# Fitting a nanobody to a bacterial VOC domain-containing protein

The nanobody covers a patch of strands and adjoining loops on its target, a bacterial VOC domain-containing protein. Leucine, tyrosine and histidine side chains make up much of this surface. All structures and binding changes here are computed predictions, unconfirmed by measurement.

Target: MSSYIPKGFQAITPYFMVHDADAFLDFLCAAFGAEEISAHREEDRLVHAELRVFGSVIEVGQPKGEFTATRVNLHVYVAQPEDVVDQALRAGATLLYPVTEHEYGEKSGGIADAFGNQWYIACVTDHHKRSIS

Starting nanobody: QVQLVESGGGSVQPGGSLRLSCVVSGYTSNIFYIGWFRQVPGKGLEWVSGIDRKDGSPYYADSVKGRFTISQDNAKNTVYLQMNSLKPEDTAMYYCAAVSYVKGSPFPEMYWGKGTQVTVSS

Numbering runs sequentially along each chain, without an antibody scheme. Residues belong to the binder unless marked as the target's.

Initially, framework residues W47 and F37 cover target L95 and L96, CDR1 and CDR2 meet the stretch around target P98, and CDR3 reaches target Y104 and Y120. Each design mutates the incumbent, the best sequence so far, and is compared with it.

## Design 1

Q: Should I expect F32->Y/S105->H to boost binding? F32 in CDR1 rests on target Y97, T100 and H102; S105 in CDR3 grazes target Y104.

A: No, expect a steep decline. The model finds no reliable pose, so contacts cannot explain the loss. The starting sequence remains the incumbent.

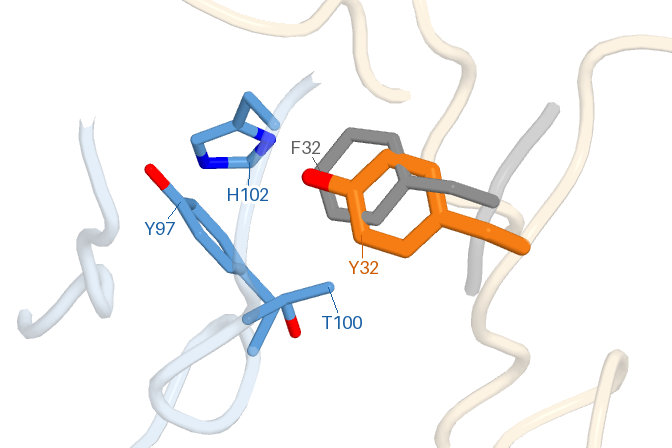
F32->Y beside target Y97, T100 and H102, with the old side chain gray, the new one orange and target residues blue. In every panel, a dashed line is a polar contact in that particular model; some don't hold up in repeat predictions, and the text doesn't count them.

## Design 2

Q: How's binding affected by V99->L/M110->Y? In CDR3, V99 contacts target Y97, and M110 contacts target L96.

A: Negatively, the model predicts. Both keep their partners, and hydrogen bonds form from Y110 to target Y120 and from K54 to the backbone of target E101. However, F32 loses target T100, suggesting that the added bulk shifts the fit. Neither mutation is kept.

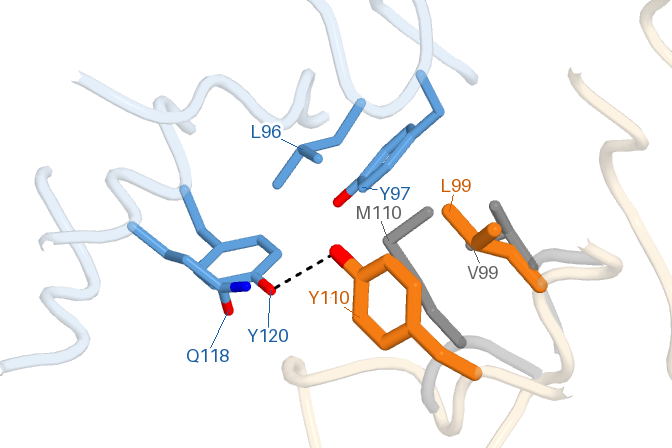
V99->L/M110->Y near target L96, Y97 and Y120.

## Design 3

Q: Is binding preserved in the S105->L/P108->G variant? In CDR3, S105 skims target Y104, while P108 sits against target Y97 and Y120.

A: No, predicted binding is reduced. L105 remains peripheral, and G108 only brushes target Y120. Losing the proline ring probably costs packing and loop rigidity, though its effect is not isolated. The incumbent stays.

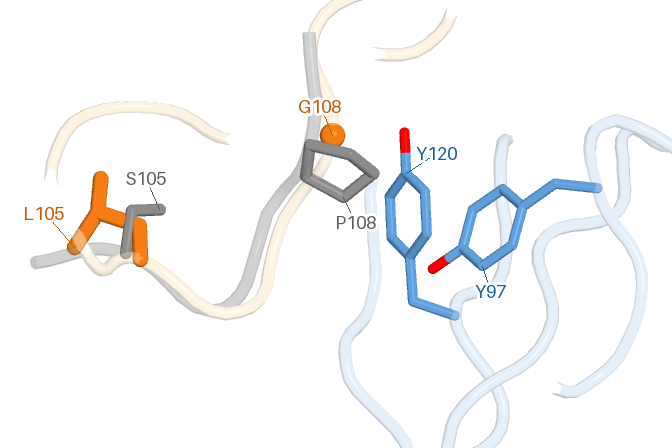
S105->L/P108->G with target Y97 and Y120.

## Design 4

Q: Is binding lower or higher after Y101->D/P106->Y? In CDR3, Y101 hydrogen-bonds to target H102 and lies against target H102 and Y104. P106 touches target H75 and Y104, with a backbone hydrogen bond to the latter.

A: Higher, by prediction. D101 retains the bond and packing with target H102. Y106 keeps the backbone bond and rests against target Y104 and R130, although P108 loses target Y120. Laying an aromatic ring against arginine may help, but either mutation could drive the gain. This becomes the incumbent.

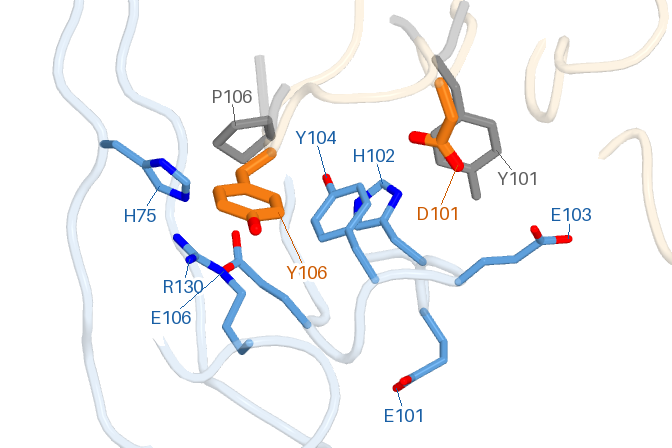
Y101->D/P106->Y among target H75, H102, Y104 and R130.

## Design 5

Q: Does F32->Y/Y106->F damage binding? F32 meets target Y97, T100 and H102; Y106 contacts target Y104 and R130.

A: It does; modelled binding suffers. Y32 loses target Y97, and F106 keeps its packing but loses the backbone bond to target Y104. Adding one hydroxyl and removing another may reposition the loops. Both mutations are dropped.

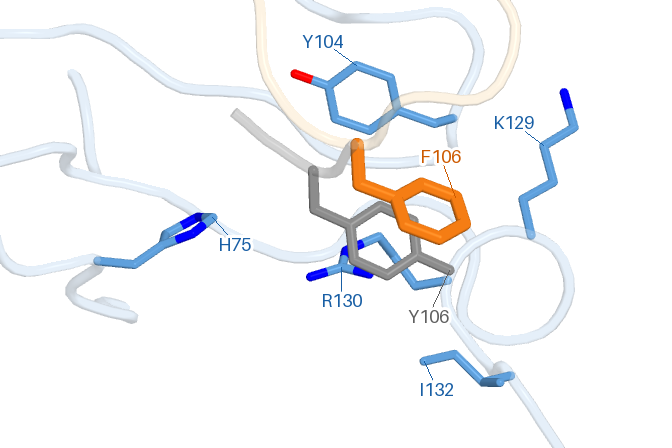
Y106->F beside target Y104 and R130.

## Design 6

Q: Should I expect Y33->M/D101->F to boost binding? Y33 in CDR1 covers target Y97 and P98; D101 hydrogen-bonds to target H102.

A: No, expect a decline. M33 holds only target P98. F101 touches target Y97, H102 and Y104 but cannot make the hydrogen bond. Backbone bonds from W47 to target T94 and Y106 to target Y104 disappear, as does M110's contact with target L96. New packing, here and elsewhere, apparently cannot compensate. The incumbent stands.

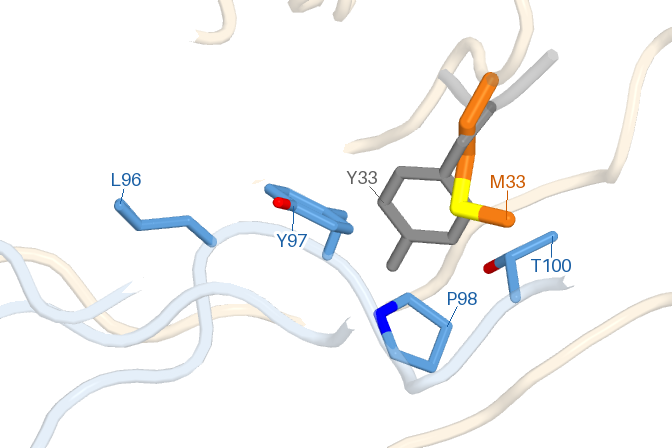
Y33->M near target Y97 and P98.

## Design 7

Q: How's binding affected by D52->L/F107->V? D52 in CDR2 has no stable target contact, and F107 in CDR3 now only grazes target Y104.

A: Positively, in the prediction. L52 lightly touches target P98 and T100, while V107 settles against target Y120. Valine may fit the altered loop better, and removing a charge at the interface edge may also help; their effects are not separated. Both enter the incumbent.

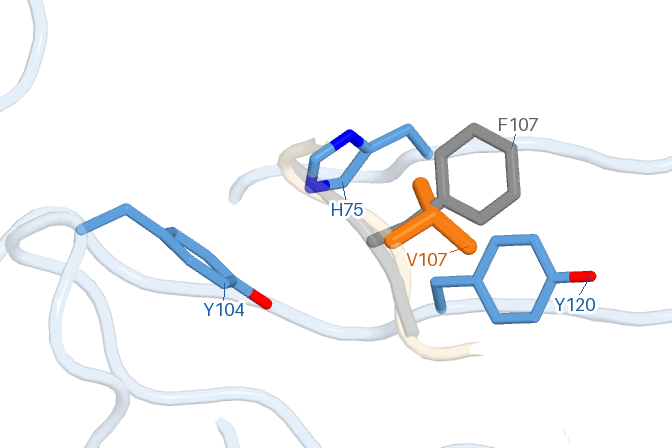
F107->V with target H75, Y104 and Y120.

## Design 8

Q: Is binding preserved in the Y106->Q/P108->V variant? Y106 lies against target Y104 and R130, and P108 against target Y97.

A: No, it's predicted to fall. Q106 hydrogen-bonds to target R130 but gives up target Y104. V108 keeps target Y97, while V107 loses target Y120. The new polar contact seems a poor trade for these losses. Neither mutation is retained.

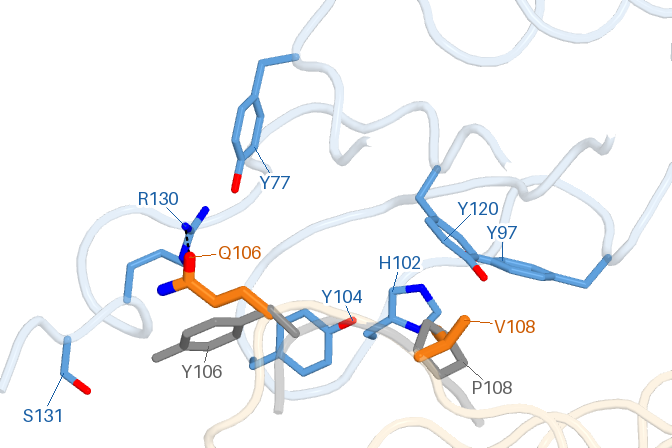
Y106->Q/P108->V among target Y97, Y104, Y120 and R130.

## Design 9

Q: Is binding lower or higher after F32->L/Y106->P? F32 covers target Y97, T100 and H102; Y106 meets target Y104 and R130.

A: Much lower, as computed. L32 only skims target T100 and H102. P106 recovers its original contacts, including the backbone bond, but misses target R130. Removing both aromatic rings probably thins the packing in both loops. The incumbent holds.

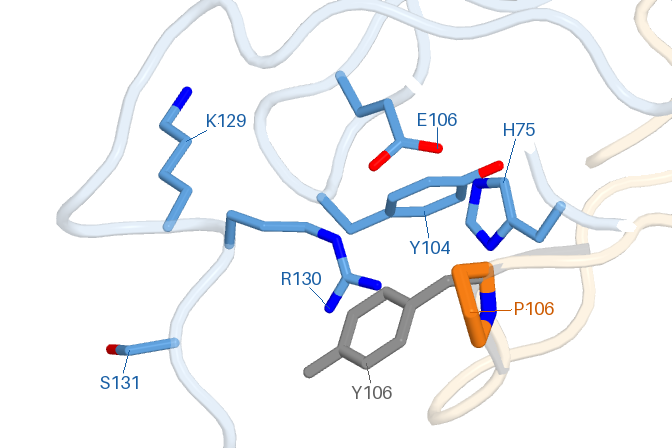
Y106->P near target H75, Y104 and R130.

## Design 10

Q: Does F32->L/M110->Y damage binding? F32 touches target Y97, T100 and H102, and M110 leans on target L96.

A: It does; predicted binding suffers badly. L32 retains only target T100. Y110 still meets target L96, but F37 no longer does, and W47 loses its backbone bond to target T94. Despite new packing by W47, L52 and Y59, the binder appears less well seated. Both mutations are discarded.

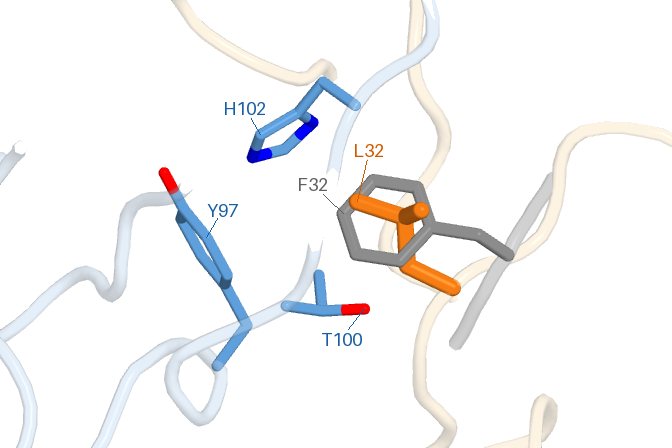
F32->L beside target Y97, T100 and H102.

## Design 11

Q: Should I expect L52->A/D101->F to boost binding? L52 brushes target P98 and T100; D101 hydrogen-bonds to target H102.

A: No, expect a large decline. A52 makes no lasting contact, and F101 touches target Y97 and H102 without the hydrogen bond. The backbone bond to target T94 passes from W47 to L45. As in design 6, extra packing seems unable to replace polar pairing at 101, though trimming L52 may also matter. The incumbent is unchanged.

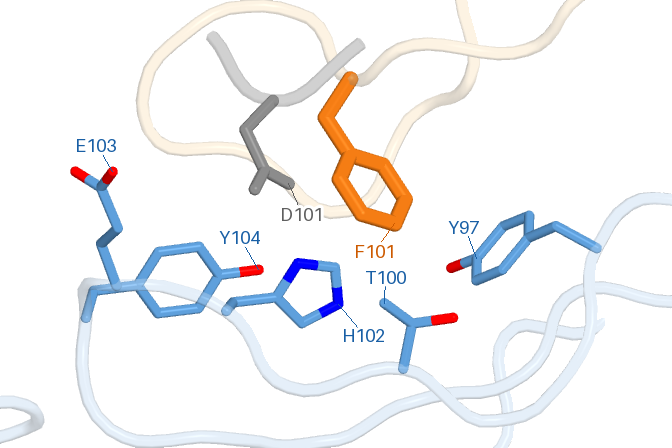
D101->F near target Y97, H102 and Y104.

## Design 12

Q: How's binding affected by Y33->N/Y106->S? Y33 rests on target Y97 and P98, and Y106 on target Y104 and R130.

A: Negatively, according to the model. N33 loses target Y97. S106 keeps its interactions with target Y104 but swaps packing against target R130 for a hydrogen bond. These small polar residues probably cover too little surface. Neither is kept.

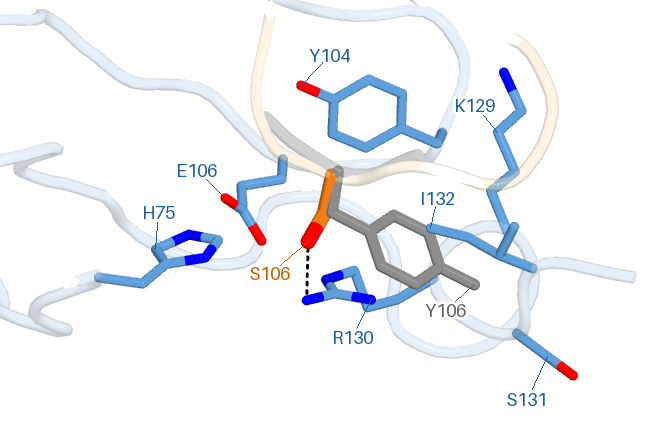
Y106->S with target Y104 and R130.

## Design 13

Q: Is binding preserved in the F32->G/Y106->R variant? F32 contacts target Y97, T100 and H102; Y106 contacts target Y104 and R130.

A: No, expect it to be reduced. G32 has no stable partner. R106 preserves tyrosine's contacts but brings positive charge near target R130, while D101 now lies near the similarly negative target E103. Lost packing and repulsion may both contribute. The incumbent stays.

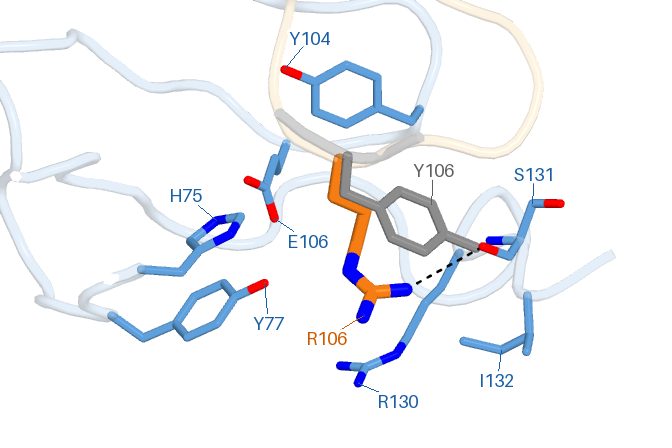
Y106->R beside target Y104 and R130.

## Design 14

Q: Is binding lower or higher after V99->I/Y106->E? V99 touches target Y97; Y106 sits against target Y104 and R130.

A: Lower, the model predicts. I99 keeps target Y97. The new glutamate retains the packing partners and forms a salt bridge with target R130, but the backbone bond to target Y104 disappears. Charge pairing may distort the loop, or isoleucine may fit less well. Both are dropped.

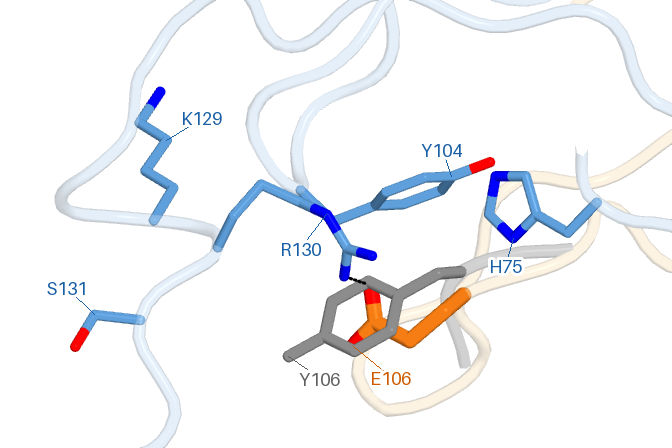
Y106->E near target Y104, K129 and R130.

## Design 15

Q: Does D101->H/P108->Y damage binding? D101 hydrogen-bonds to target H102, and P108 rests on target Y97.

A: It does; computed binding suffers. H101 keeps the bond, and Y108 hydrogen-bonds to target Y97, Y104 and S108. However, Y106 loses its backbone bond, V107 loses target Y120, and L45 replaces W47 in bonding to target T94. The larger side chains probably displace their neighbours. The incumbent remains.

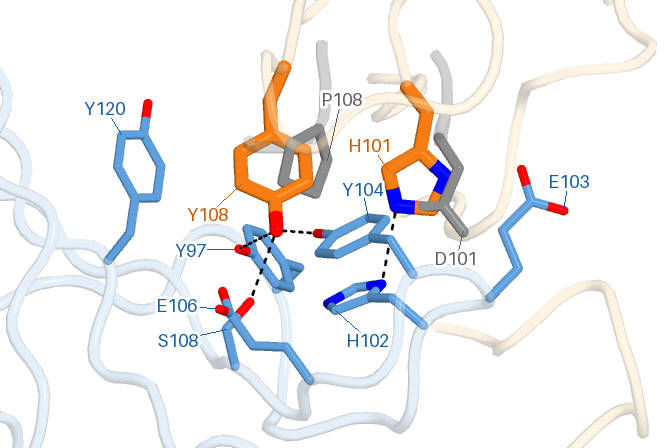
D101->H/P108->Y among target Y97, H102, Y104, S108 and Y120.

## What this target wants from a binder

The best overall is design 7, carrying D52->L/Y101->D/P106->Y/F107->V. It is predicted to bind far better than the start, with moderate confidence in the modelled interface.

Final nanobody: QVQLVESGGGSVQPGGSLRLSCVVSGYTSNIFYIGWFRQVPGKGLEWVSGILRKDGSPYYADSVKGRFTISQDNAKNTVYLQMNSLKPEDTAMYYCAAVSDVKGSYVPEMYWGKGTQVTVSS

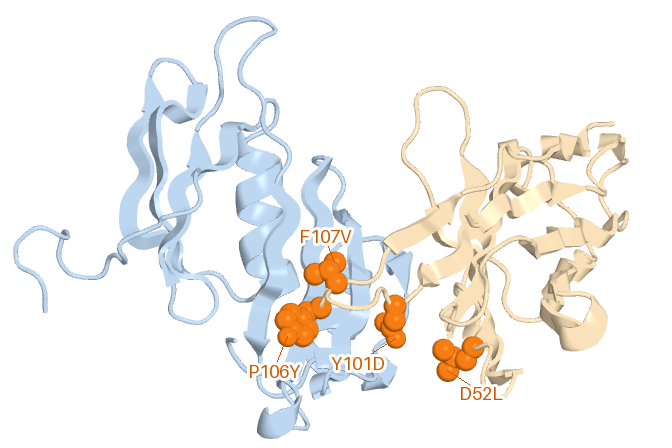
The final complex, with the target pale blue, the binder pale orange and side chains that differ from the start as orange spheres.

Because mutations come in pairs, preferences at single positions are inferences. The predictions favor aromatic F32 and Y33 around target Y97, supported by compact V99 and P108. Largely hydrophobic contacts from F37, W47, Y59 and M110 cover target L95, L96 and P98.

In CDR3, they favor a small hydrogen-bonding aspartate at 101 facing target H102, and valine at 107 against target Y120. At 106 they favor tyrosine, which combines packing against target Y104 and R130 with a backbone bond to target Y104. Leucine is accommodated at the edge, at 52.

The predictions argue against replacing the CDR1 aromatics at 32 and 33, putting phenylalanine at 101, enlarging 99, 108 or 110, or placing positive charge beside target R130. They also disfavor new hydrogen bonds or salt bridges that come at the cost of existing packing and backbone bonds.